# Antibody Fv design against an archaeal MoaD family protein

The site on this archaeal MoaD family protein presents two kinds of chemistry side by side: exposed aromatic and aliphatic side chains on its strands, and a charged edge bearing arginines. An antibody Fv spanning both must cover nonpolar surface while accommodating charges that water would otherwise solvate. All structures and outcomes here are computed predictions rather than measurements, and real binding may differ.

Target sequence: MGVHVMVKVKVKFFASLRDKYKVREVEVDCDGGLESLMHSLDSKVKGVRRDLFDDEKRTVKDNVLFLLNGVNVKTMKEPIRFKDGDIVSIFPPIAGG

Starting design: VH: EVQLVQSGAEVKKPGSSVKVSCKASGGNFSTSIINWVRQAPGQGLEWMGGILVVFGNTNYAQKFQGRVTITADESTSTAYMELSSLRSEDTAVYFCARMGFEDPDNAFIWGQGTMVTVSS VL: QSVLTQPPSASGTPGLRVTISCSGSSSIIEKNDLNWYQHLPGTAPKLLIHSDDKRPSGVPDRFSGSKSGTSASLAISGLQSEDEADYYCAAVEYSRLGQVFGGGTKLTVL

Co-folded model of the target and the binder:
Amino acid sequence: MGVHVMVKVKVKFFASLRDKYKVREVEVDCDGGLESLMHSLDSKVKGVRRDLFDDEKRTVKDNVLFLLNGVNVKTMKEPIRFKDGDIVSIFPPIAGG
Amino acid sequence: EVQLVQSGAEVKKPGSSVKVSCKASGGNFSTSIINWVRQAPGQGLEWMGGILVVFGNTNYAQKFQGRVTITADESTSTAYMELSSLRSEDTAVYFCARMGFEDPDNAFIWGQGTMVTVSS
Amino acid sequence: QSVLTQPPSASGTPGLRVTISCSGSSSIIEKNDLNWYQHLPGTAPKLLIHSDDKRPSGVPDRFSGSKSGTSASLAISGLQSEDEADYYCAAVEYSRLGQVFGGGTKLTVL
């Protein structure tokens, strides 16, 4: 029997995502991986995976700002590994005004 | 620890332009919004505009549209605000302010301010 | 005219409690995170309250914020002479890359 370590991540939505999802933030448990996070997040916020995740590339969509503790995950050299207490901030593409 | 350090005071003539710099240290400059806010003598804080550094998107207050340009240079972690066609009523202290997305202790940090005096 | 309305001045007695109000439209106050800043002329503004009612590290718990409907309030208990300053509410408009400031309140400690 292995030890299953789940980490707790706070996910904050900004700008138009707050209106779309009717929530400013949620807490989710995941195994530390991005797909695990997106699965857990989608179960609490219906449609978020379709809106924000690129299934083909297995990462967030190019036009979405996805920040781990303020760092854009697309500039990271290594695969994302979430830790307990991490804060994810999500910004949609900025459309005109 | 995030800090914002601004360029020094300037004395300008009417009709000229000024460009104020704001150098960030600590935090993630690319994934922040940098605001420019001014305070004229005896007045309150007045928002001028902002930039989302990573994408370069800007938004300006209507009052300054056409006279203000906000830019950022990621290689030097420096934001700039340029105000053209200066008038005496543009005499003010100009602040840069960070709107970050990490923990709140670093999210809303202000520069020390830059005095710009416009006089003949 | 300021989109967020604050009284231009307030006064309080050392040791007692003072409140400073901030009001505006629901599209500004209710829909956005609200910050409070303390500003001493000649210095940078300092964050006192973020996210409507949260204190950052190092801000004494005698400062508190609240928000209900189209109104928000900064309360200062145990008022001290060094609290004499200008106070601004600000709505954080992420979608517009900026903040909407109230007109400011000059607090005098008598």

Numbering is sequential along each chain and follows no antibody scheme. Binder residues are marked heavy or light, and unmarked residues are the target's. Initially, the heavy loops cover F14, L65, L67, F91 and I94, light Y94 also meets F14 and F91, and light D33 and light D52 face the charged edge.

Design 1. Heavy N57->L / light K31->R / light Y94->F is expected to reduce affinity greatly relative to the start. Beforehand, heavy N57 rests on I94, light K31 grazes R24, and light Y94 lies against F14 and F91. The variant cannot be placed reliably on the target, and no single edit can be blamed.

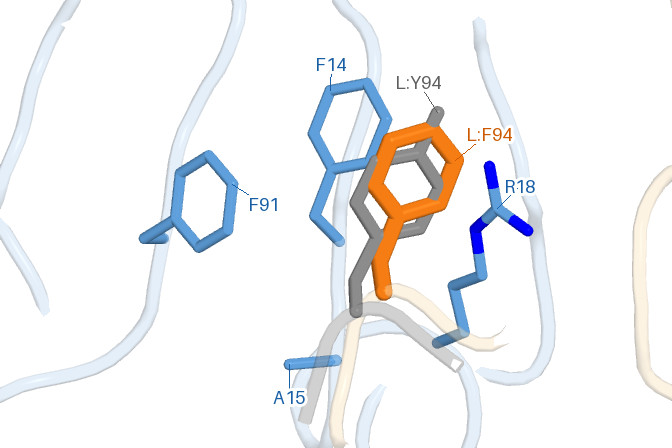
Light Y94->F beside F14, A15, R18 and F91, with the old side chain gray, the new one orange and target residues blue. In every panel, a dashed line is a polar contact in that particular model; the description keeps to bonds found in a majority of the models.

Design 2. With heavy F101->Y, the Fv is much less likely to bind, by the model. This CDR-H3 phenylalanine sits among F14, L67 and F91, and its backbone hydrogen-bonds to S89. Tyrosine yields no dependable complex, possibly because its added hydroxyl finds neither room nor a partner in these nonpolar surroundings.

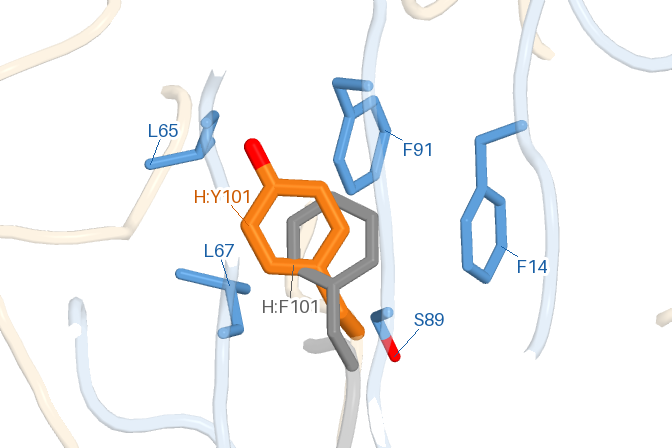
Heavy F101->Y among F14, L65, L67, S89 and F91.

Design 3. Light N32->Y leaves predicted affinity about the same and is not kept. Either side chain at this CDR-L1 position only brushes R24. Elsewhere, heavy F55 reaches N63 and light K31 pairs with D19, while heavy T31 loses its hydrogen bond to the G70 backbone, changes that may offset one another.

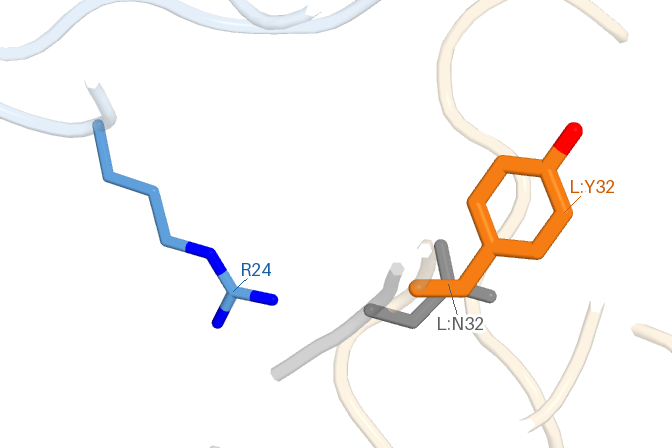
Light N32->Y near R24.

Design 4. Heavy L52->I is expected to enhance affinity and gives the best design so far. In CDR-H2, leucine touches I94, whereas isoleucine meets F91; heavy T31 also loses contact with N72. Branching closer to the backbone may fit the aromatic surface better in this setting.

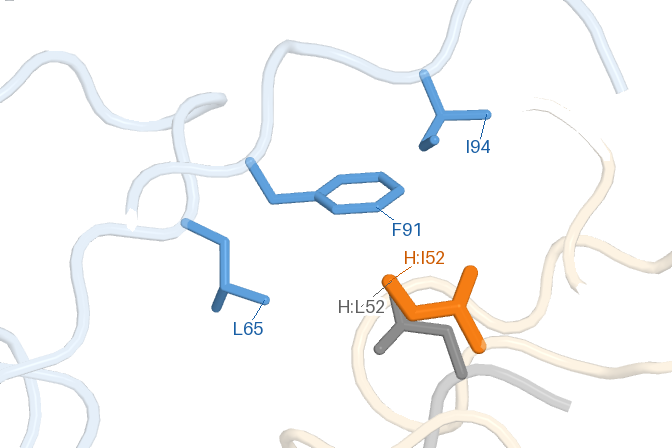
Heavy L52->I with L65, F91 and I94.

Design 5. Light Y94->W makes binding more likely, by the model, and is carried forward. Tyrosine at this CDR-L3 position contacts F14, A15 and F91, while tryptophan contacts F14 and A15, and heavy T31 now reaches L65. The broader ring may cover nonpolar surface more fully, though the contacts alone do not explain the gain.

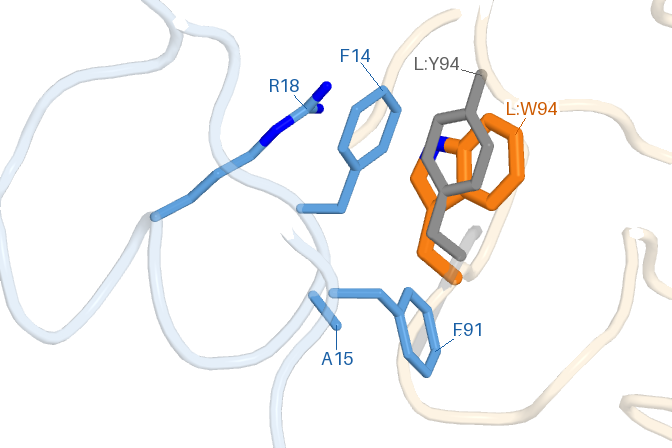
Light Y94->W beside F14, A15, R18 and F91.

Design 6. Heavy V54->N is expected to reduce affinity. Valine in CDR-H2 sits against L65, but asparagine only skims L65 and N72, and heavy T31 also leaves L65. A polar amide probably gains too little beside a leucine to repay the loss of its surrounding water.

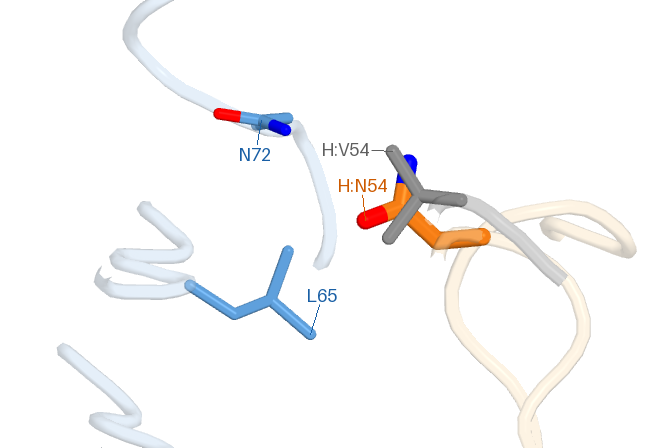
Heavy V54->N near L65 and N72.

Design 7. Heavy V54->I / heavy F101->M / heavy E102->W is more likely to bind, by the model, and becomes the best design so far. Heavy I54 stays on L65. Heavy M101 gives up L67 but retains F14, L65, F91 and the backbone hydrogen bond to S89. Where glutamate touches only G70, heavy W102 spreads across N69, G70 and I87. Wider coverage is a plausible explanation, but the edits' separate contributions are unknown.

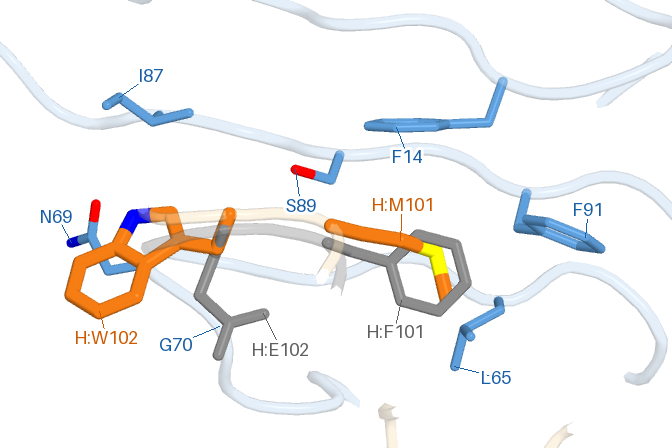
Heavy F101->M / heavy E102->W with F14, L65, N69, G70, I87, S89 and F91.

Design 8. For heavy N28->V / light D33->L / light D52->N, a large reduction in affinity is expected. In the best design so far, heavy N28 hydrogen-bonds to the G70 backbone, light D33 forms salt bridges with R18 and R24, and light D52 pairs with R24. The variant has no trustworthy binding geometry. Removing negative charge opposite the arginines is a likely cause, although valine's inability to form a side-chain hydrogen bond may also matter.

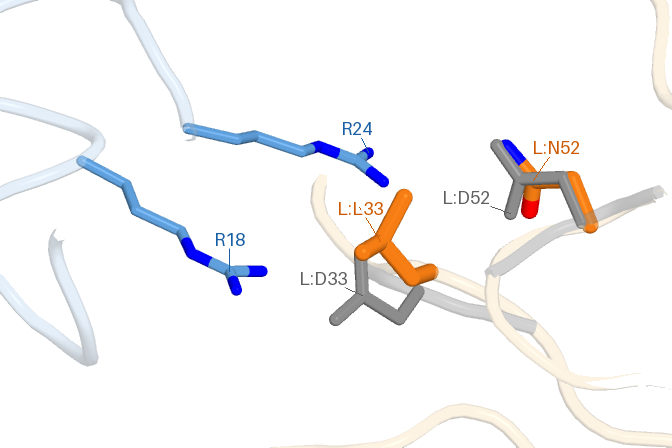
Light D33->L / light D52->N near R18 and R24, with the variant superimposed on the earlier design's pose.

Design 9. Heavy F55->E lowers the modelled likelihood of binding. The CDR-H2 phenylalanine lies across L65 and I94, whereas glutamate makes no lasting contact, presumably because a carboxylate favors water over these aliphatic groups. New contacts of heavy I54 with N72 and heavy M101 with L67 apparently do not compensate.

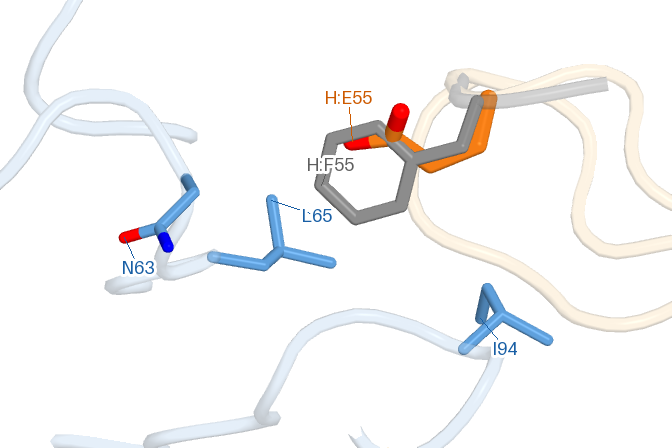
Heavy F55->E near N63, L65 and I94.

Design 10. Heavy N106->T has little effect on expected affinity and is not retained. Neither residue at this CDR-H3 position engages the target consistently. Heavy I52 picks up I94, without evident benefit.

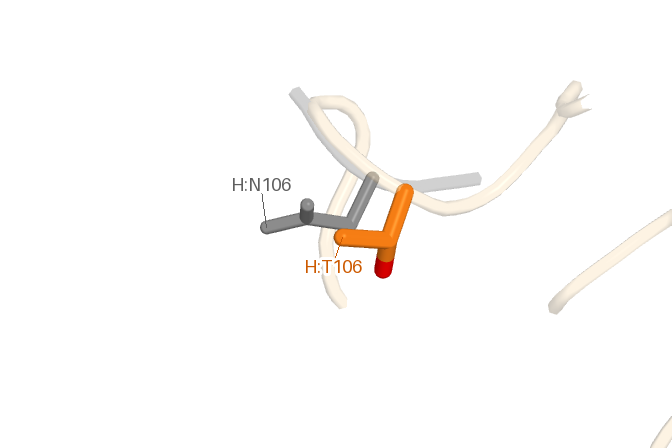
Heavy N106->T, with no target residue close enough to draw.

Design 11. With light S95->D, the Fv is about as likely to bind, by the model, so serine stays. Both residues rest against A15 from CDR-L3. The added carboxylate forms no salt bridge, suggesting that negative charge needs a well-placed partner to help.

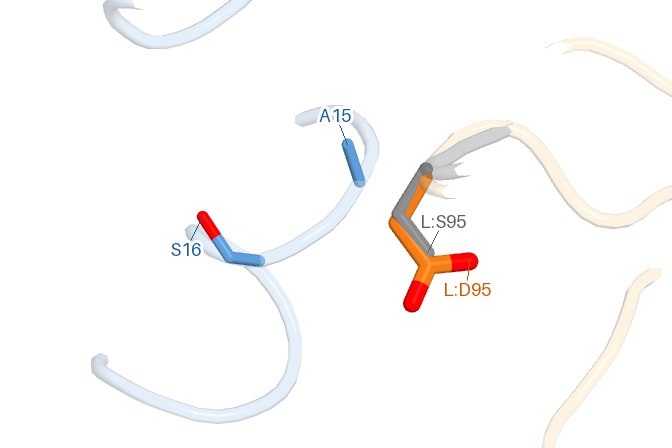
Light S95->D beside A15 and S16.

Design 12. Heavy T31->L / heavy W102->E / light W94->F is expected to reduce affinity sharply. Heavy L31 keeps L67 and adds L65 and N72, but lacks threonine's hydrogen bond to the G70 backbone. Heavy E102 loses N69 and I87 and scarcely reaches G70, while light F94 holds A15 and F91 but loses F14. Although light L97 gains I94, heavy N28 loses its bond to G70, heavy I52 leaves F91, and heavy I54 leaves L65. The disruption is widespread and cannot be assigned to one edit.

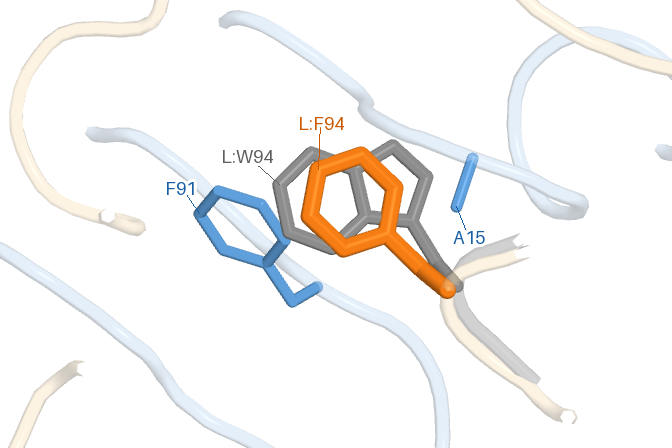
Light W94->F near A15 and F91, with the old binder superimposed on the new pose.

Design 13. Heavy I52->L leaves expected affinity essentially unchanged, and isoleucine is retained. The restored leucine now touches F91 just as isoleucine does, although heavy F55 loses L65 and I94. The advantage of isoleucine in design 4 therefore seems to depend on the surrounding residues, several of which have since changed.

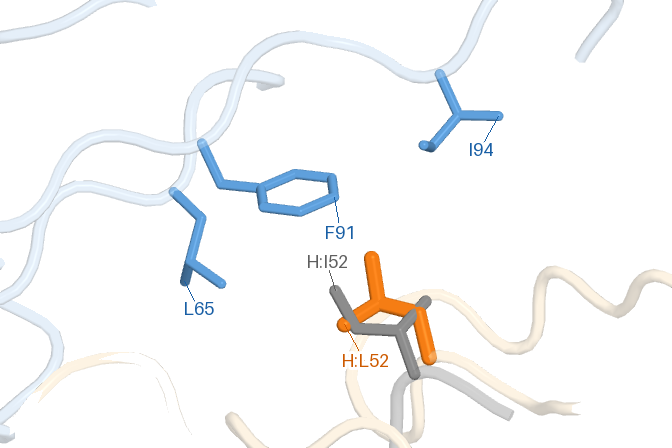
Heavy I52->L with L65, F91 and I94.

Design 14. Heavy N28->Y / light E30->R / light D33->I is far less likely to bind, by the model. The original residues supply, respectively, a hydrogen bond to the G70 backbone, a backbone hydrogen bond to R24, and salt bridges with R18 and R24. No reliable arrangement emerges for the variant. Removing acids and adding a cation near the arginines is plausibly unfavorable, but, as in design 8, the role of light D33 is not isolated.

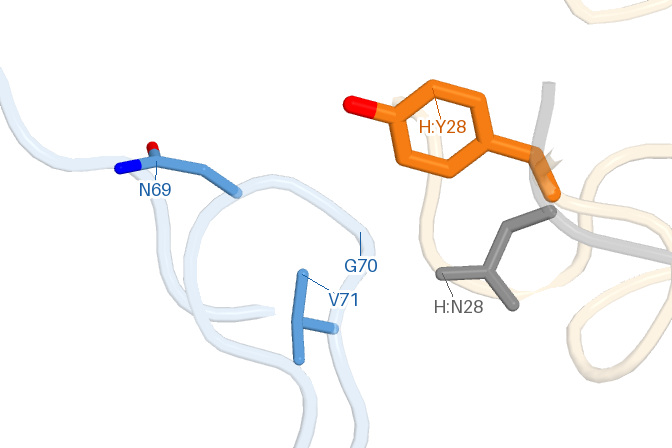
Heavy N28->Y near N69, G70 and V71, with the variant overlaid on the earlier design's pose.

Design 15. Light W94->Y is expected to reduce affinity. Tryptophan at this stage contacts F14, A15 and F91, and tyrosine keeps these and adds R18, so the contacts do not account for the decline. The result agrees with design 5 and suggests that the larger indole fits this surface better.

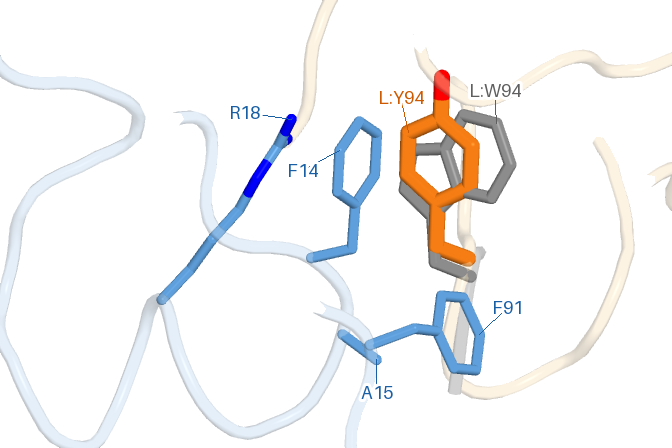
Light W94->Y beside F14, A15, R18 and F91.

Design 16. Heavy A107->S makes no appreciable difference to predicted affinity and is not adopted. Neither alanine nor serine at this CDR-H3 position stays in touch with the target. As in design 10, heavy I52 gains I94 to no clear effect.

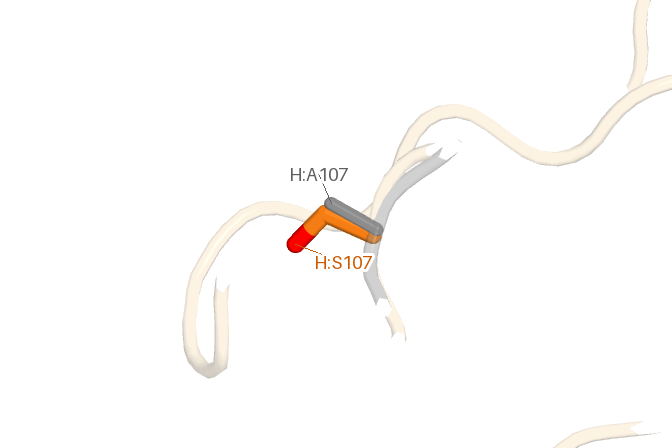
Heavy A107->S, with no target residue near enough to show.

The best design overall is design 7, which carries heavy L52->I / heavy V54->I / heavy F101->M / heavy E102->W / light Y94->W. By the model, it is far more likely to bind than the start, and its interface is predicted with confidence.

Final design: VH: EVQLVQSGAEVKKPGSSVKVSCKASGGNFSTSIINWVRQAPGQGLEWMGGIIVIFGNTNYAQKFQGRVTITADESTSTAYMELSSLRSEDTAVYFCARMGMWDPDNAFIWGQGTMVTVSS VL: QSVLTQPPSASGTPGLRVTISCSGSSSIIEKNDLNWYQHLPGTAPKLLIHSDDKRPSGVPDRFSGSKSGTSASLAISGLQSEDEADYYCAAVEWSRLGQVFGGGTKLTVL

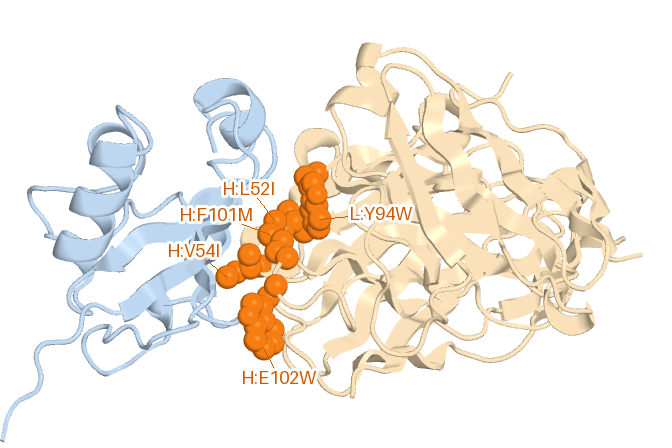
The whole final complex, with the target pale blue, the binder pale orange and side chains that differ from the start as orange spheres.

Against this target, the predictions favor broad nonpolar coverage of the strands. Single edits support tryptophan at light 94 over F14, A15 and F91, phenylalanine at heavy 55 over L65 and I94, and a branched aliphatic residue at heavy 54 against L65. Heavy 52 accepts isoleucine or leucine in the final setting. Methionine at heavy 101, with its backbone bond to S89, and tryptophan at heavy 102, reaching I87, are favored as part of a combination.

Around this core, the predictions favor keeping aspartates at light 33 and light 52 opposite the arginines, and small hydrogen-bond donors at heavy 28 and heavy 31 beside G70, though this evidence comes from grouped edits. Changes at light 32, light 95, heavy 106 and heavy 107 show little effect. The predictions argue against stripping negative charge from around R18 and R24, and against bringing polar groups onto the hydrophobic patch, as with tyrosine at heavy 101, asparagine at heavy 54 or glutamate at heavy 55.